Binder substitutions against a MarR-type helix-turn-helix protein

The binder covered a largely helical, hydrophobic surface, bordered by charged side chains, on an HTH marR-type domain-containing protein from Pseudomonadota. All structures and binding effects described here were computed, and none was observed in an experiment.

Target sequence: MTSLISEFSYFLRKLEEIEKHLKVHTLSPNEKKVVHTMVELKTKNNICNITDVVEVSGMSRSTVYKTIKKLTAKNVISLEQSPTDKRESLIKFS

Starting binder: NEMEMLQDIINALKELLRVYSLWRAEKDPKKRVEYRKAIKRIAGRTIRLINDYEREYGKIMSPALADLFRKAKEKLASIILGMTVGYVKSQ

Predicted structure:
């Protein structure tokens, strides 16, 4: 157990170095939370809609919408109309 | 078993670091695209492996390991973002 903690701590530090090198740390905590939620949803499903992000992230709907607007302005993500439900927006990585 | 699942996570992390180093050194744009796609796939797979472990053994995980895995998944998702086009590429 102790060697496992040490080994995974090593990898965590290496991942942090990569994150900093890629300059992803410039995103706000809310922006990172939305992106991390999208990654989680995409690993389970092929599509990611705004309602799912609200539910899974635990963020308020208004905060999610504000955060999506900021991420869109930064060209991190884009929204498209659902082909099966015109009232629903899908989130894609740009 | 538990040790096999942990070893799979470790192996995925090692492969991620190896491919990331290859991407850093590669100058051919076409090969850089392929390494970027591979990094995203490996990072996504690592998240799934961690989720699988947590689903099976989450009730008995030490708080320290659980915290490390939570942070690791956050950093893996950040890496997937960094390998995706858009804001991060412009930096």
């Amino acid at each position: 157990m102790t060697s496992l903690i040490s080994e995974f701590s090593y990898f965590l530090r290496k991942l942090e170095e990569i994150e900093k090198h890629l300059k992803v740390h410039t995103l706000s905590p809310n922006e990172k939370k939305v992106v991390h939620t999208m990654v989680e949803l995409k690993t389970k499903n092929n599509i990611c809609n705004i309602t799912d992000v609200v539910e899974v992230s635990g963020m308020s709907r208004s905060t999610v919408y504000k955060t999506i607007k900021k991420l869109t302005a930064k060209n991190v993500i884009s929204l498209e109309q659902s082909p099966t439900d015109k009232r629903e927006s899908l989130i894609k990585f740009s | 078993n538990e040790m096999e699942m942990l070893q799979d996570i470790i192996n995925a992390l090692k492969e991620l670091l190896r491919v990331y180093s290859l991407w850093r050194a590669e100058k051919d744009p076409k090969k850089r695209v392929e390494y970027r796609k591979a990094i995203k796939r490996i990072a996504g797979r690592t998240i799934r492996l961690i989720n699988d472990y947590e689903r099976e053994y989450g009730k008995i995980m030490s708080p320290a390991l659980a915290d490390l895995f939570r942070k690791a998944k956050e950093k893996l998702a950040s890496i997937i973002l960094g390998m995706t086009v858009g804001y991060v590429k412009s930096q």

Substitutions always refer to the binder. Each variant was built on the incumbent, the best design up to that point, and compared with it.

The first variant was p.Glu4Arg + p.Ile10Arg. Glu4 had no stable contact, while Ile10 lay against target Glu7, Phe8 and Phe11. It scored below the starting design. The binder took a different pose, with Arg10 along target Leu12, Leu15 and Glu16 and salt-bridged to Glu19. A charged side chain probably suited the two phenylalanines poorly.

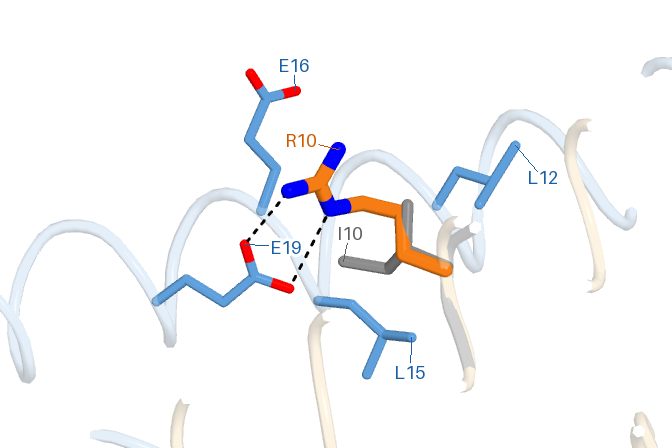
p.Ile10Arg near target Leu12, Leu15, Glu16 and Glu19, with the old binder overlaid on the new pose (old side chain gray, new orange, target blue). Dashes in these pictures mark polar contacts in a single prediction; the text follows the consensus of the predictions, so the two can differ.

In p.Gly82Met + p.Tyr87Glu, the glycine had grazed target Leu22 and Val24, and the tyrosine had hydrogen-bonded to Thr26 and, backbone to backbone, to Lys74. The variant scored level with the incumbent, which stayed. Met82 packed against target Leu22, Val24 and Leu27, while Glu87 held no partner, so gain and loss may have cancelled.

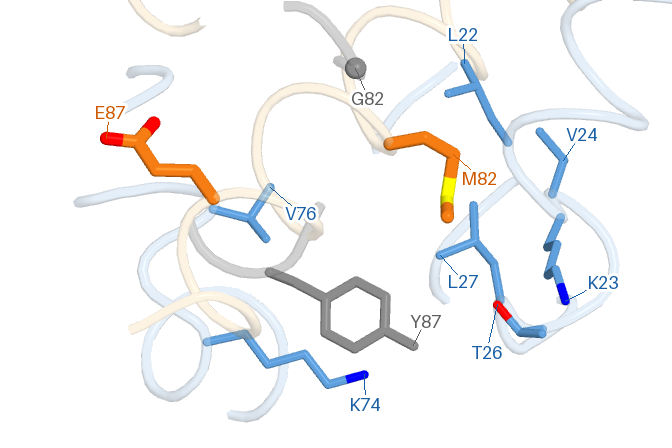
p.Gly82Met + p.Tyr87Glu with target Leu22, Val24, Thr26, Leu27 and Lys74.

Next came p.Ser78Asn + p.Leu81Phe + p.Ser90Ala. Ser78 had hydrogen-bonded to target Glu19 and His36, Leu81 had rested on Leu27, Val35 and Val76, and Ser90 had no lasting contact. The score hardly moved, and the variant was dropped. Asn78 kept both bonds, suggesting that either small polar residue fitted, and Phe81 additionally reached target Val24.

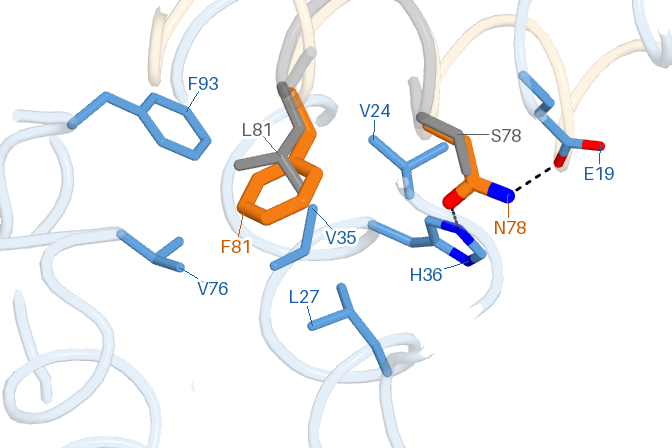
p.Leu81Phe + p.Ser78Asn among target Glu19, Val24, Leu27, Val35, His36 and Val76.

The variant p.Gly82Ala + p.Val85Pro + p.Tyr87Trp replaced the same glycine and tyrosine, along with a valine that had no steady partner. It scored far above the starting design and became the incumbent. Trp87 hydrogen-bonded to the backbone of target Leu22 and packed against Lys23, Val24, Leu27 and Val76. Ala82 sat on target Leu22, and Pro85 brushed Ser94. The indole, a broad nonpolar ring with a hydrogen-bond donor, plausibly suited this patch, although the three substitutions were not separated.

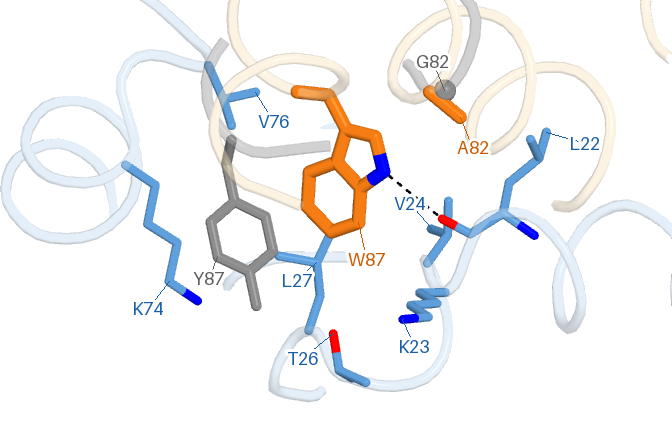
p.Tyr87Trp + p.Gly82Ala with target Leu22, Lys23, Val24, Leu27 and Val76.

Before p.Arg48Tyr + p.Gln91Trp, Arg48 had leaned on target Thr43 and Gln91 on Lys23. The pair scored far below the incumbent. Tyr48 only skimmed target Thr43, and Trp91 lay on Thr26. Binder Trp87 lost its hydrogen bond and its contact with target Lys23, so the added bulk may have unseated it.

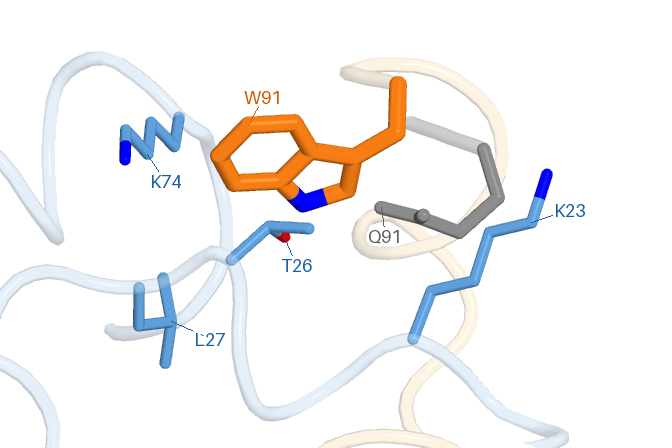
p.Gln91Trp near target Lys23, Thr26, Leu27 and Lys74.

In p.Asp8Asn + p.Tyr20Glu, the aspartate had no regular contact and the tyrosine had covered target Ile18 and Leu22. This variant roughly matched the incumbent without replacing it. Glu20 touched only target Ile18, but binder Ile79 picked up Leu22, perhaps making up for the ring.

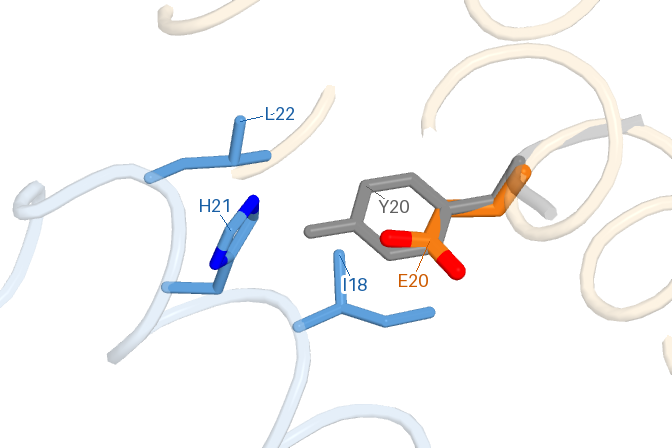
p.Tyr20Glu beside target Ile18, His21 and Leu22.

Two tryptophans changed in p.Trp23Met + p.Trp87Leu: the first had packed on target Leu22, and the second had spanned Leu22 to Val24, Leu27 and Val76. The score fell far below the incumbent's. Met23 had no stable contact, and Leu87 reached only target Val76 and Phe93. Leucine is smaller and lacks the indole donor, but either loss could have contributed.

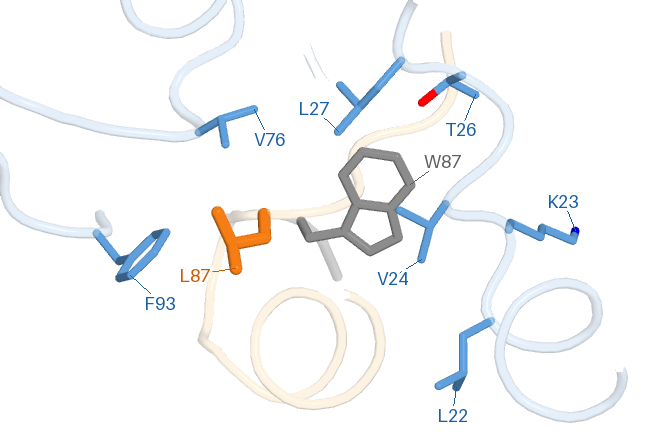
p.Trp87Leu with target Leu22, Lys23, Val24, Leu27, Val76 and Phe93.

The variant p.Leu6Tyr + p.Trp87Ile altered that same Trp87 and a leucine resting on target Leu4 and Phe8. It too came in far below the incumbent. Tyr6 kept the packing and added hydrogen bonds to target Glu7 and the Leu4 backbone, but Ile87 touched only Val76. Binder Ile9 and Leu65 also lost target Phe8. The new bonds apparently could not offset the lost packing.

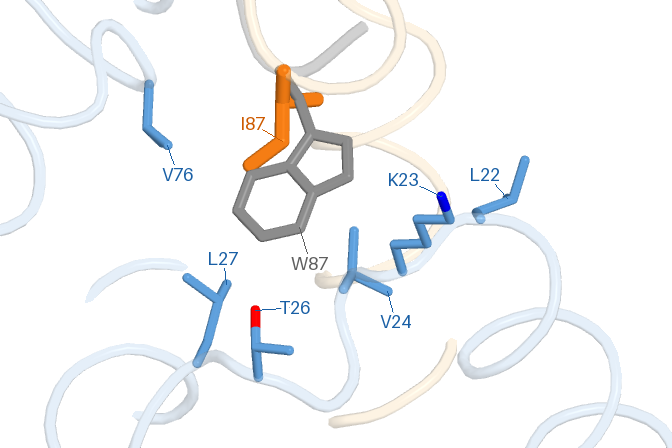
p.Trp87Ile with target Leu22, Lys23, Val24, Leu27 and Val76.

With p.Pro85Val + p.Trp87Tyr, the proline near target Ser94 and the tryptophan on the Leu22 to Leu27 stretch returned to their starting identities. The result was far below the incumbent. Val85 met target Val76, Tyr87 found no steady partner, and binder Leu81 and Thr84 lost target Phe93. Ala82 was still present, so it evidently could not sustain the earlier gain alone.

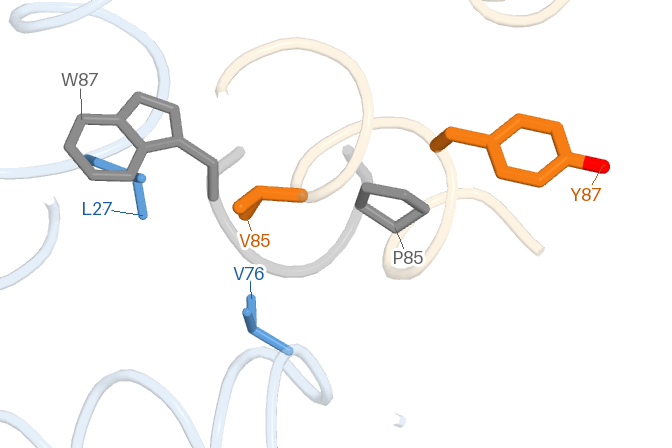
p.Trp87Tyr + p.Pro85Val near target Leu27 and Val76, with the old binder overlaid on the new pose.

Two small residues were enlarged in p.Ala82Phe + p.Gly86His. Ala82 had touched target Leu22, and Gly86 had lain lightly against Lys74, Asn75 and Ser94. The variant scored far below the incumbent. Phe82 contacted target Leu22 and Lys23, His86 held nothing, and binder Glu74 and Ala77 lost target His36. Since methionine had been tolerated at 82 in another background, the rigid ring or the loss of glycine seemed likelier causes than size at 82 alone.

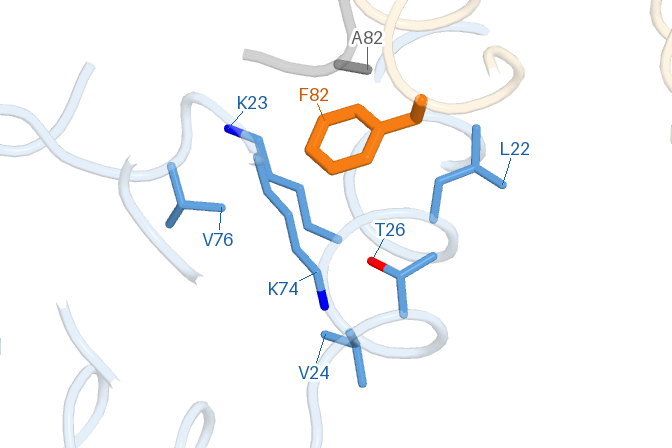
p.Ala82Phe near target Leu22, Lys23 and Val24.

In p.Ser62Met + p.Glu74Phe, the serine had grazed target Ile5, while the glutamate had packed on His36 and bonded to it through the backbone. Scoring put the pair far below the incumbent. Met62 made no lasting contact. Phe74 still touched target His36, but that histidine lost its hydrogen bonds to binder positions 74 and 78, suggesting that the ring disturbed a polar cluster.

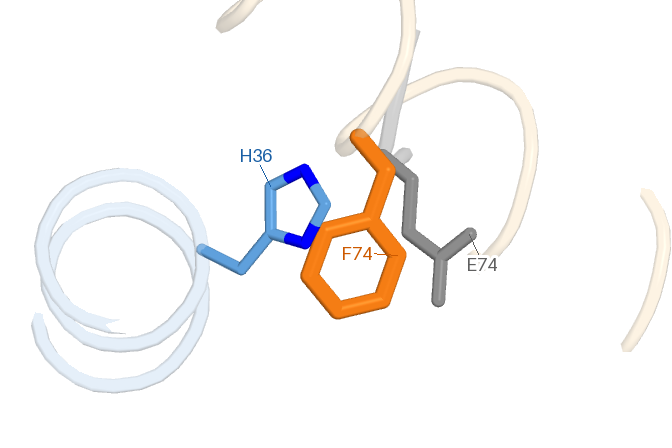
p.Glu74Phe beside target His36.

For p.Leu65Glu + p.Lys71Arg, the old leucine had packed against target Ile5 and Phe8, and the lysine against Leu12. The variant scored about even and was not kept. Arg71 retained target Leu12, while Glu65 only brushed Met1 and Leu4. Position 65 was perhaps peripheral enough to accept a charge.

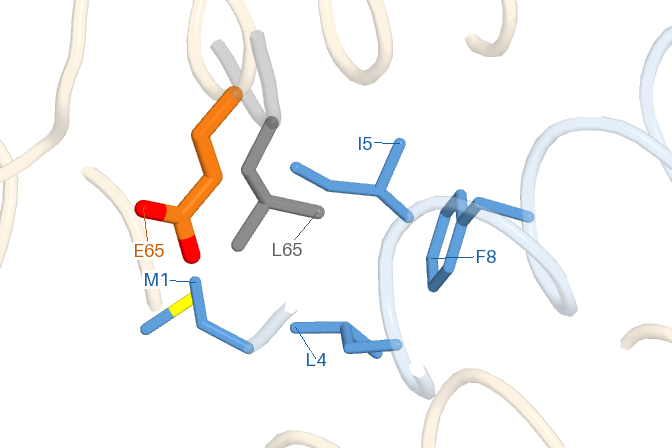
p.Leu65Glu near target Met1, Leu4, Ile5 and Phe8.

The variant p.Ile47Leu + p.Phe69Leu changed an isoleucine that by now only skimmed target Val39 and Thr43, and a phenylalanine lying on Phe8. It scored above the incumbent and took its place. Both leucines made the same contacts as their predecessors, so the contacts did not explain the gain.

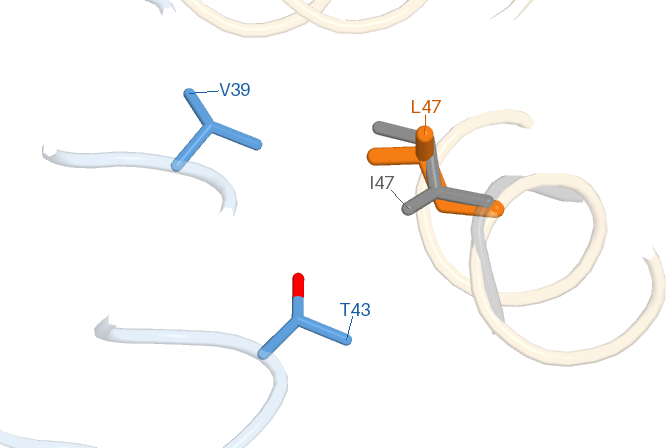
p.Ile47Leu beside target Val39 and Thr43.

In p.Leu81Phe + p.Thr84Asn, Leu81 had touched target Val35 and Phe93, and Thr84 had touched Phe93. This pair scored above the new incumbent and was carried forward. Phe81 reached target Val24, Leu27, Val35, Val76 and Phe93, Asn84 stayed on Phe93, and binder Leu47 settled onto target Glu40 and Thr43. The ring probably filled the hydrophobic pocket better. Its earlier appearance had brought no gain, so any benefit may have depended on Trp87 or Asn84.

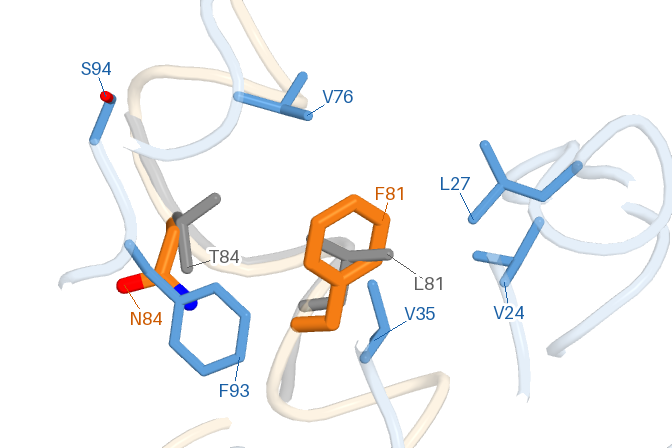
p.Leu81Phe + p.Thr84Asn with target Val24, Leu27, Val35, Val76 and Phe93.

Next was p.Lys14Gly + p.Tyr20Val + p.Leu76Tyr. Lys14 had lain on target Phe11 and Leu76 on Leu15, while Tyr20 had covered Ile18 and Leu22 and hydrogen-bonded to His21. The variant finished below the incumbent. Gly14 scarcely met target Phe11, Val20 kept only Ile18, and Tyr76 remained on Leu15. Glutamate had been tolerated at 20, so the cost may have come from glycine and valine being poor helix formers, or from the bulkier Tyr76.

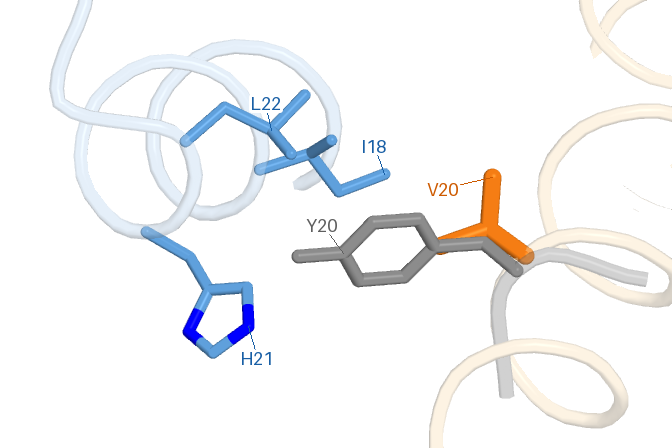
p.Tyr20Val beside target Ile18, His21 and Leu22.

In p.Lys59Glu + p.Ala82Gly + p.Trp87Tyr, Lys59 had no steady partner, Ala82 had sat on target Leu22, and Trp87 had bonded to that residue's backbone and packed nearby. The score dropped far below the incumbent's. Neither Glu59 nor Tyr87 held a contact, and Gly82 just grazed target Val24. Every variant that removed Trp87 had fallen sharply, which implicated it despite the accompanying substitutions.

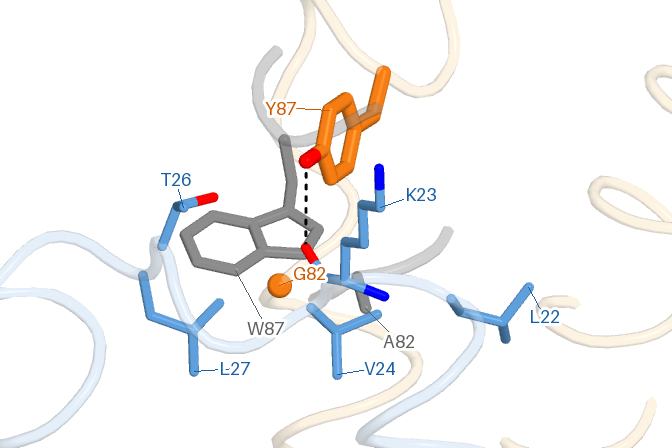
p.Trp87Tyr + p.Ala82Gly near target Leu22, Lys23, Val24 and Leu27, with the old binder overlaid on the new pose.

The variant p.Tyr20Phe + p.Leu47Ile replaced the tyrosine bonded to target His21 and the leucine on Glu40 and Thr43. It scored on a par with the incumbent, which was retained. Phe20 packed against target Ile18, His21 and Leu22, so the hydroxyl seemed dispensable. Ile47 only brushed target Val39 and Thr43, hinting that the earlier gain had owed little to Leu47 alone.

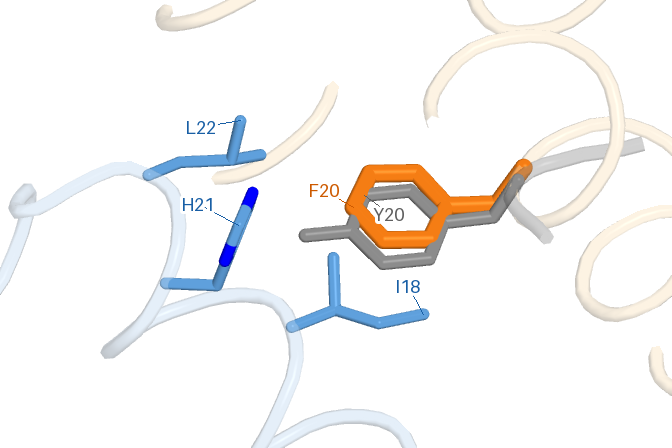
p.Tyr20Phe beside target Ile18, His21 and Leu22.

The best design overall carried p.Ile47Leu + p.Phe69Leu + p.Leu81Phe + p.Gly82Ala + p.Thr84Asn + p.Val85Pro + p.Tyr87Trp. It scored far above the start, with a confidently predicted interface.

Final binder: NEMEMLQDIINALKELLRVYSLWRAEKDPKKRVEYRKAIKRIAGRTLRLINDYEREYGKIMSPALADLLRKAKEKLASIIFAMNPGWVKSQ

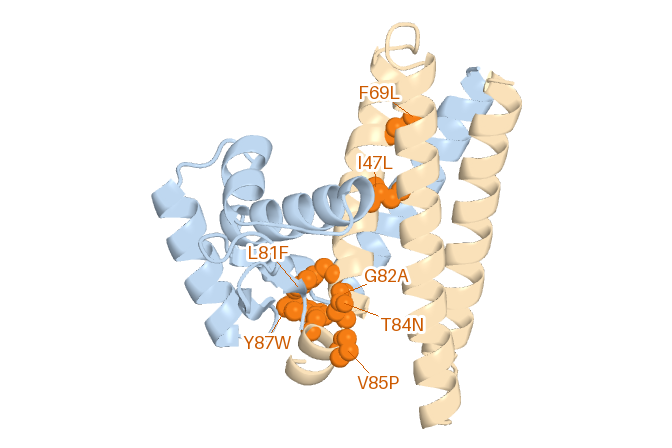
The whole final complex, with the target pale blue, the binder pale orange and side chains that differ from the start as orange spheres.

The predictions favored tryptophan at binder position 87, bonded to the backbone of target Leu22 and packed on Lys23, Val24, Leu27 and Val76. Around it, the best design placed Phe81 in the pocket lined by target Val35 and Phe93, with small residues at binder positions 82 and 86. Nonpolar binder residues 6, 9, 10, 13, 17, 69 and 76 covered target Phe8, Phe11 and Leu15, while a small polar residue at 78 linked target Glu19 and His36. Binder positions 20 and 65 appeared more forgiving. Allowing that substitutions always came in groups, the predictions disfavored replacing Trp87, putting arginine at 10, stripping the side chain from 14, and adding rings at 48, 74, 82, 86 or 91.